Researcher: Which surface of the target, a DUF2180 family protein, does this antibody Fv cover?

Target sequence: MKMKCYICKEQGKDTDAVAICIVCGMGVCMEHLVREEVPLWKGDYPFPARKMKKTVPRILCVICHEAYQEE

Starting antibody: VH: QVQLQQSGPRLVRPSQTLSLTCAISGDSTGVLIIKQSWIRQSPSRGLEWLGRTTLAFGQRNDYAVSVKSRITVNPDTSRNQFTLQLNSVTPEDTALYYCAREDIIAKNGKYTRKFYWGQGTLVTVSS VL: QSALTQPASVSGSPGQSITISCTGTSSDVGRKNLVNWYQQHPDKAPKVLLYEVSKHASGVSSRFSGSKSGNTASLTISGLQAEDQADYHCSSYARDRTWVFGGGTKLTVL

Predicted starting complex, target first:
Amino acid sequence: MKMKCYICKEQGKDTDAVAICIVCGMGVCMEHLVREEVPLWKGDYPFPARKMKKTVPRILCVICHEAYQEE
Amino acid sequence: QVQLQQSGPRLVRPSQTLSLTCAISGDSTGVLIIKQSWIRQSPSRGLEWLGRTTLAFGQRNDYAVSVKSRITVNPDTSRNQFTLQLNSVTPEDTALYYCAREDIIAKNGKYTRKFYWGQGTLVTVSS
Amino acid sequence: QSALTQPASVSGSPGQSITISCTGTSSDVGRKNLVNWYQQHPDKAPKVLLYEVSKHASGVSSRFSGSKSGNTASLTISGLQAEDQADYHCSSYARDRTWVFGGGTKLTVL
Repeated sequence: MKMKCYICKEQGKDTDAVAICIVCGMGVCMEHLVREEVPLWKGDYPFPARKMKKTVPRILCVICHEAYQEE
Repeated sequence: QVQLQQSGPRLVRPSQTLSLTCAISGDSTGVLIIKQSWIRQSPSRGLEWLGRTTLAFGQRNDYAVSVKSRITVNPDTSRNQFTLQLNSVTPEDTALYYCAREDIIAKNGKYTRKFYWGQGTLVTVSS
Repeated sequence: QSALTQPASVSGSPGQSITISCTGTSSDVGRKNLVNWYQQHPDKAPKVLLYEVSKHASGVSSRFSGSKSGNTASLTISGLQAEDQADYHCSSYARDRTWVFGGGTKLTVL
């Protein structure tokens, strides 16, 4: 079963997904994804977590990205 | 290119309902999310956000606490417009009212925003 | 009373840089990176300059820049020009899914 872009599907198009949205779990194509670089955090109990220099990518669909920014 | 044109009464009596319309013209492509807002401006209070409708596979309305009990913001896609209704107005509601629209566009892997404002409608609430 | 504090007025000479502050609380400016800046000329609707603290709206000059530290956002205008004379407003996303505005700043170009 090939994963399809759910946003394209709602628009009447049949497009393969290239990623999965980390928030909603739906497949998204290159046109409808947002890629962010986010910092990694490291914590050593009992000290507060601190920001590492390395970042990792995360993928959200445009819809979830917009909603997440306002929460 | 989207354009917003406002219409509605300029004088409203206390206790009546203020109704304003924001007509939408022009073309837009690749819009995934539409946000439609009303903002008012007065010398004493400055700019004041009143409410917003967000259209993205569904509809969500959010309203400022100060007007929440009296306000409705509605899309009217069949007439290519959106409206504000503010019930039970008082002279404190006298202001210059603006409609505004924000489009979120995804095209070719790019994610951009477009912002549009109406020209403003000065509404006076008095006897 | 506006929810966000801006200076009432700021002035500068052509070519100079100026900065306008917008101070809120941990419940608005300090909570998320959702701060907008607007330019408003007399008798005109506001125009969005910056959104998400520092991102430029379409067609906005790179002379406008934005930043945020703690509960204070800042708009900086470099290379001041006569046409920059206007009112400047900030807004921020707040708790309870609402937006709040600053009181506005009148910029005078001397």

Modeller: It covers mainly the C-terminal helix and tail, where acidic E66, E70 and E71 lie beside a hydrophobic patch formed by V62, I63 and the N-terminal region's I7. All structures and binding outcomes here are computed, not measured. Antibody residues carry H: or L: for the heavy or light chain, target residues have no prefix, and numbering is sequential along each chain.

Researcher: With the start as the running best, what does H:N108R/H:R113Y in CDR-H3 do?

Modeller: This mutant is a poorer predicted binder. Originally H:N108 grazes E31 and H:R113 forms a salt bridge with E66. The mutant cannot be placed reliably, so its contacts are unknown. Losing the charge pair is a plausible cause, but the mutations are not separated.

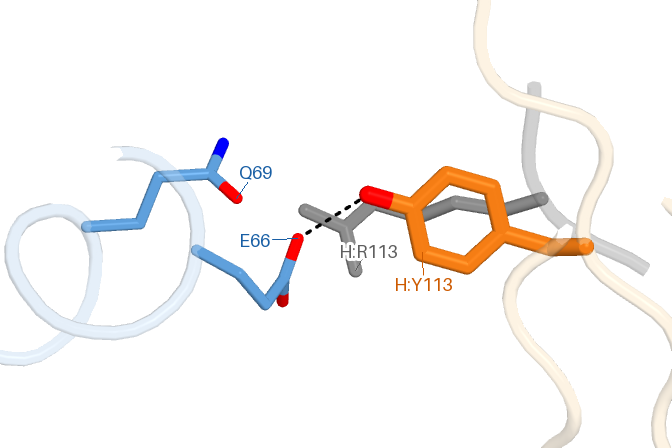
H:R113Y near E66 and Q69, with the old side chain gray, the new one orange and target residues blue. Throughout, dashed lines are the polar contacts of just the one model drawn; a bond that most other predictions lack is treated as absent in the text.

Researcher: And H:K107R/H:Y111P, in the same loop?

Modeller: The calculation is about indifferent, and the running best stays. Either side chain at H:107 only brushes E31. Proline keeps the tyrosine's contact with V34 but loses V62 and H65, including the hydrogen bond to H65. Meanwhile H:L32 reaches I7 and H:G109 gains a backbone hydrogen bond with E31, which may compensate.

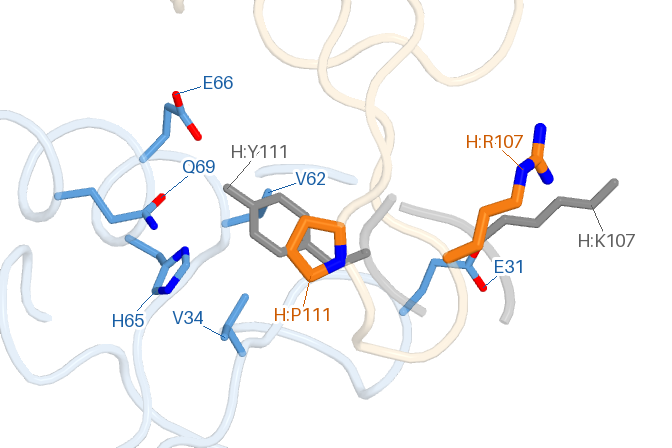
H:K107R/H:Y111P with target residues including E31, V34, V62 and H65.

Researcher: What about H:R52A in CDR-H2?

Modeller: It is disfavored by the calculation and set aside. H:R52 forms a salt bridge with E70, which a short, neutral alanine cannot supply. That probably explains the decline, although the mutant has no dependable pose.

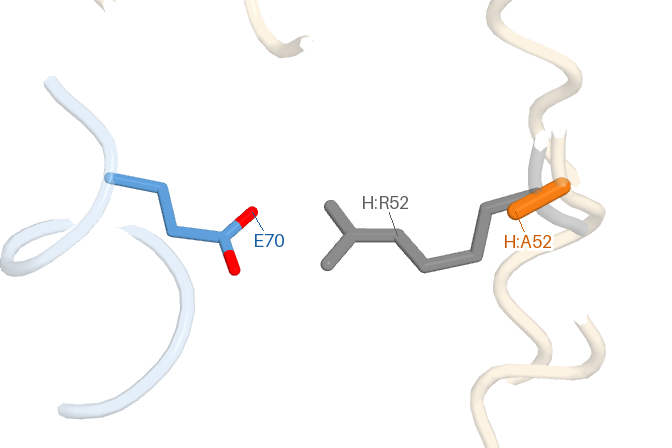
H:R52A beside E70, overlaid on the earlier design's pose.

Researcher: How does L:K32R in CDR-L1 fare?

Modeller: Predicted binding is essentially unchanged, so lysine stays. Arginine preserves the hydrogen bond to the E71 backbone while giving up packing against Q69 and E71. That packing seems to matter little here.

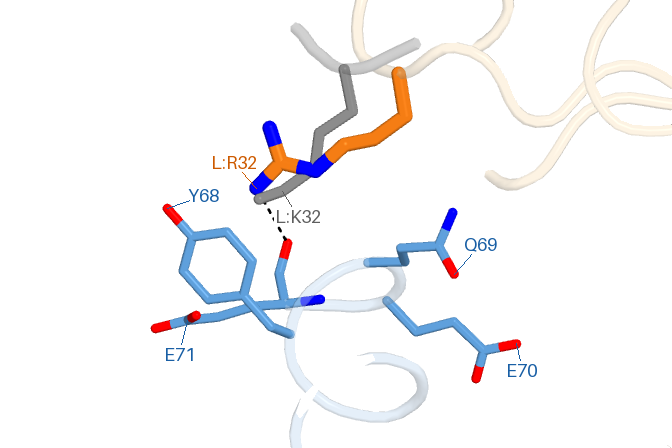
L:K32R alongside Y68, Q69, E70 and E71.

Researcher: What happens with H:L32I/L:Y93L?

Modeller: The pair gives a better predicted binder and becomes the running best. In CDR-H1, isoleucine keeps V62 and trades the target's H32 for I7. In CDR-L3, leucine still rests against E70 but lacks the tyrosine's hydrogen bond to its backbone. Elsewhere, H:F57 loses I63, and L:K32 stops packing against Q69 and E71. Isoleucine's branching may suit the hydrophobic patch, but neither mutation can take the credit alone.

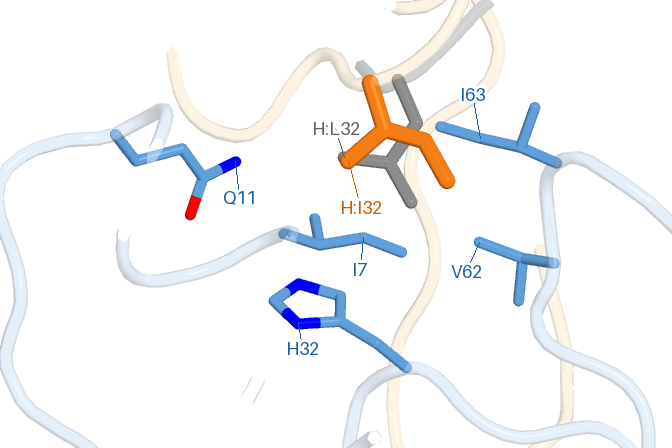
H:L32I among target residues I7, Q11, H32, V62 and I63.

Researcher: And H:I105G in CDR-H3?

Modeller: The calculation favors it, and it is carried forward. The isoleucine has no stable target contact, and glycine only skims V62. The larger changes are elsewhere: H:I32 gains the target's H32 and I63, and H:I33 gains V62, while H:I104 loosens from E66 and H:Y111 loses its hydrogen bond to H65. A small, flexible glycine may let the neighboring loop settle onto the hydrophobic patch.

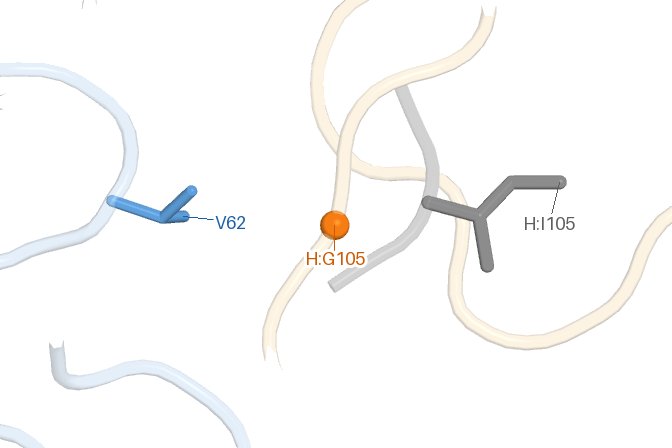
H:I105G next to V62.

Researcher: What does L:L93E do?

Modeller: It makes a far poorer predicted binder, so leucine stays. Where leucine lies against E70, glutamate hardly reaches it, and L:L34 loses its E70 contact too. Repulsion between the two carboxylates is the likely reason.

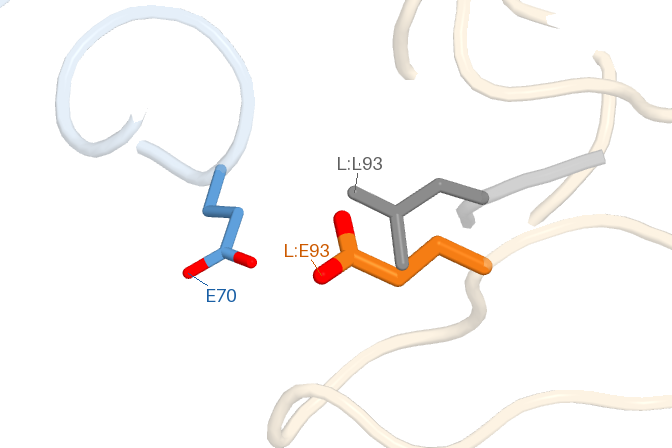
L:L93E next to E70.

Researcher: How about H:R113F?

Modeller: It is strongly disfavored by the calculation and is dropped. No trustworthy pose emerges, but phenylalanine cannot replace the salt bridge to E66. Together with the earlier tyrosine mutant, this suggests that an aromatic ring is no substitute for positive charge here.

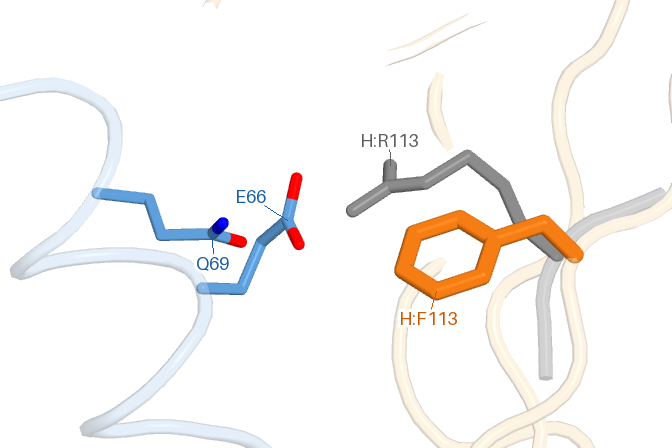
H:R113F near E66 and Q69, superimposed on the earlier design's pose.

Researcher: What comes of H:R52V/L:E52A?

Modeller: A much poorer predicted binder results, leaving the running best as it is. H:R52 pairs with E70, and L:E52 in CDR-L2 hydrogen-bonds to Q69. The mutant's placement is uncertain, but neither nonpolar side chain can make those bonds. The decline agrees with H:R52A, while the share due to L:E52A is unknown.

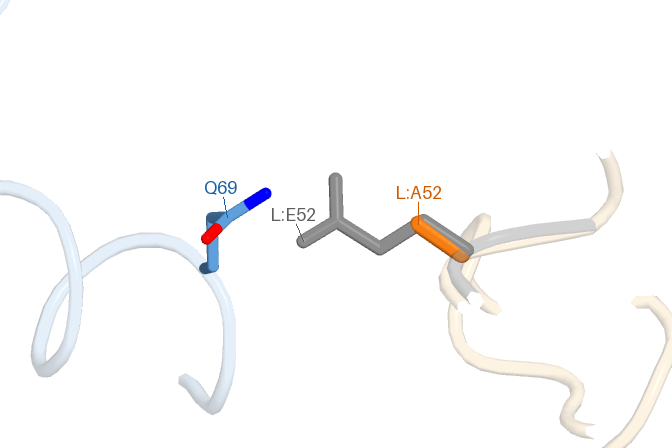
L:E52A beside Q69, overlaid on the earlier design's pose.

Researcher: And L:R31I/L:L93G?

Modeller: The calculation heavily disfavors this pair, and neither is kept. L:R31 in CDR-L1 hydrogen-bonds to the E71 backbone and L:L93 leans on E70, whereas neither replacement holds a lasting contact. H:I33 also loses V62. Releasing the target's tail may unsettle the wider interface, though either mutation could be responsible.

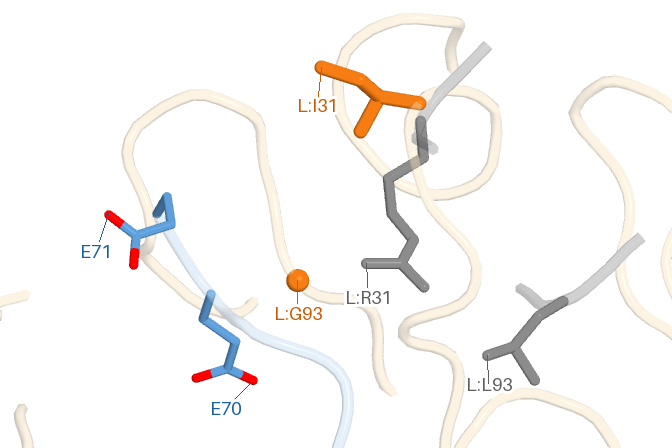
L:R31I/L:L93G with E70 and E71.

Researcher: What about H:I32M/H:I33W in CDR-H1?

Modeller: This is a far poorer predicted binder, so both isoleucines remain. Between them they cover the target's I7, H32, V62, I63 and E66. The mutant has no reliable pose to inspect. Longer methionine or bulky tryptophan may overfill a close fit.

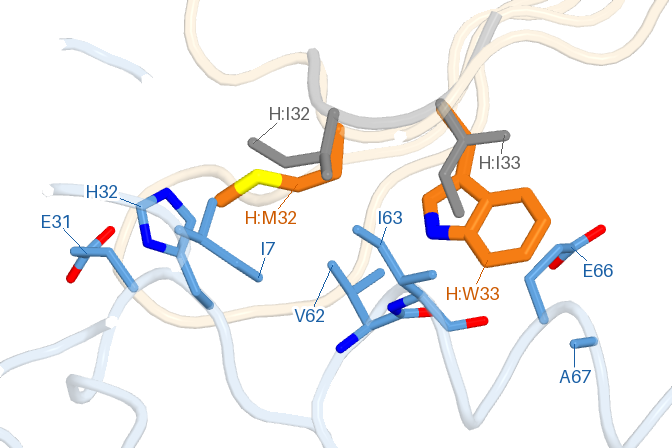
H:I32M/H:I33W laid onto the earlier design's pose, near target residues including I7, H32, V62, I63 and E66.

Researcher: How does H:I104K/H:Y111P in CDR-H3 compare?

Modeller: It is favored by the calculation and becomes the running best. H:I104 only grazes V62 and E66. Lysine packs against both, forms a salt bridge with E66, and hydrogen-bonds to H65 and Q69. Proline retains the tyrosine's contacts with V34 and H65, while H:F57 loses Y6 and L:K32 loses a hydrogen bond to the Q69 backbone. Lysine's hydrocarbon stem and charged tip seem suited to this border between hydrophobic and acidic surface. The earlier proline-containing mutant changes little, which points toward the lysine without isolating it.

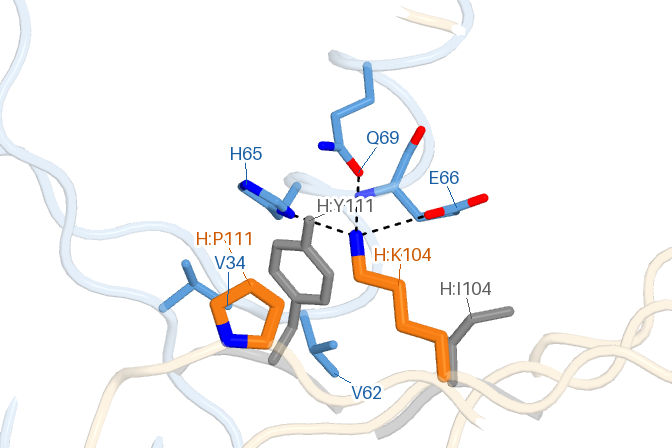
H:I104K/H:Y111P with V34, V62, H65, E66 and Q69.

Researcher: What does L:R97Y in CDR-L3 do?

Modeller: The mutant is a poorer predicted binder and is not retained. Arginine's salt bridge with E70 gives way to tyrosine packing against E70 and hydrogen-bonding to E71. L:K32 also loses its bond to the Y68 backbone. The new contacts apparently fail to repay the lost charge pair.

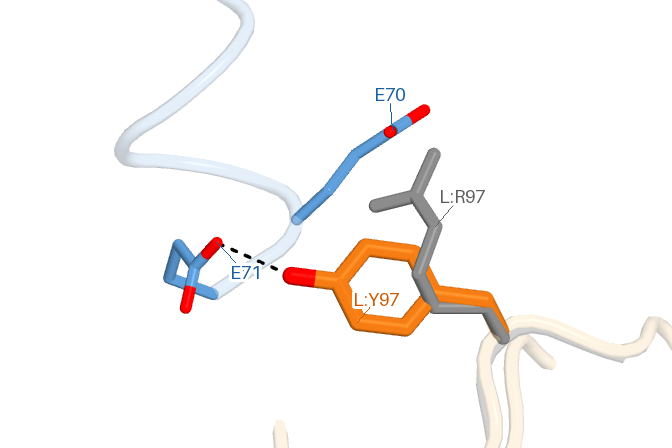
L:R97Y beside E70 and E71.

Researcher: And L:K32R/L:E52L?

Modeller: The calculation disfavors it, so the running best stands. Arginine keeps the lysine's E71 contacts but not its hydrogen bond to the Y68 backbone. Leucine touches Q69 without the hydrogen bond that glutamate makes. Since L:K32R alone is neutral in the starting design, L:E52L is the likelier cause, though the background now differs.

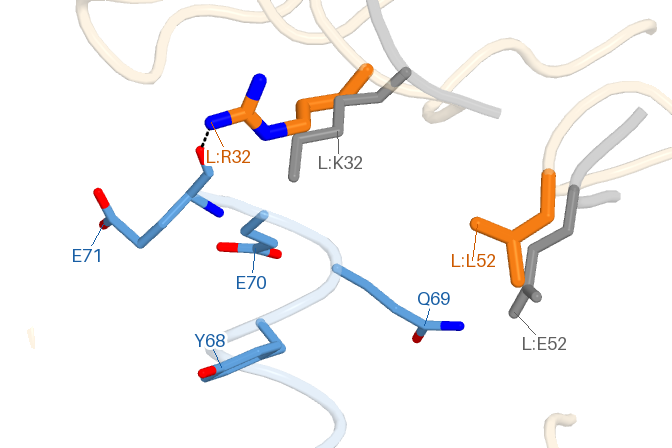
L:K32R/L:E52L with Y68, Q69, E70 and E71.

Researcher: What about H:V31Q in CDR-H1?

Modeller: It is neither favored nor disfavored by the calculation, and valine stays. Neither side chain makes a persistent target contact, which probably explains the tolerance.

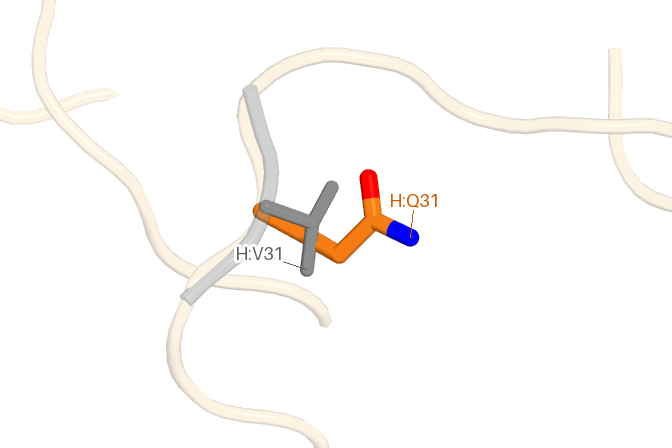
H:V31Q, with no target residue near enough to be drawn.

Researcher: Which design is best overall?

Modeller: The one carrying H:L32I/H:I104K/H:I105G/H:Y111P/L:Y93L. It is a far better predicted binder than the start, with moderate confidence in its modelled interface.

Final antibody: VH: QVQLQQSGPRLVRPSQTLSLTCAISGDSTGVIIIKQSWIRQSPSRGLEWLGRTTLAFGQRNDYAVSVKSRITVNPDTSRNQFTLQLNSVTPEDTALYYCAREDKGAKNGKPTRKFYWGQGTLVTVSS VL: QSALTQPASVSGSPGQSITISCTGTSSDVGRKNLVNWYQQHPDKAPKVLLYEVSKHASGVSSRFSGSKSGNTASLTISGLQAEDQADYHCSSLARDRTWVFGGGTKLTVL

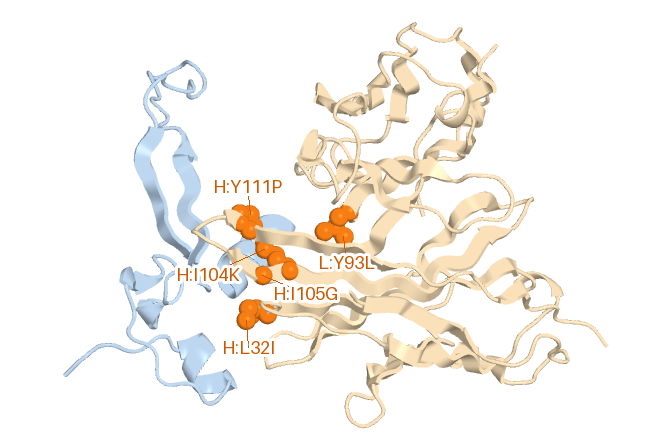
The whole final complex, with the target pale blue, the antibody pale orange and side chains that differ from the start as orange spheres.

Researcher: What does this target want from a binder?

Modeller: The predictions favor positive side chains around the acidic helix: H:K104 and H:R113 at E66, H:R52 and L:R97 at E70, and H:K35, which is never varied, between them. They also favor hydrogen-bonding partners for the target's C-terminal end, with L:E52 at Q69 and L:R31 and L:K32 at the backbone.

On the hydrophobic patch, the preferred design uses compact, branched H:I32 and H:I33, supported by H:F57. It has glycine at H:105, proline at H:111 against V34 and H65, and leucine at L:93 against E70. Several of these preferences rest on paired mutations and are less certain individually.

The calculations argue against swapping the salt-bridging arginines for aromatic or small nonpolar residues, placing an acid at L:93, enlarging the two CDR-H1 isoleucines together, or stripping away the light chain's contacts with Q69, E70 and E71.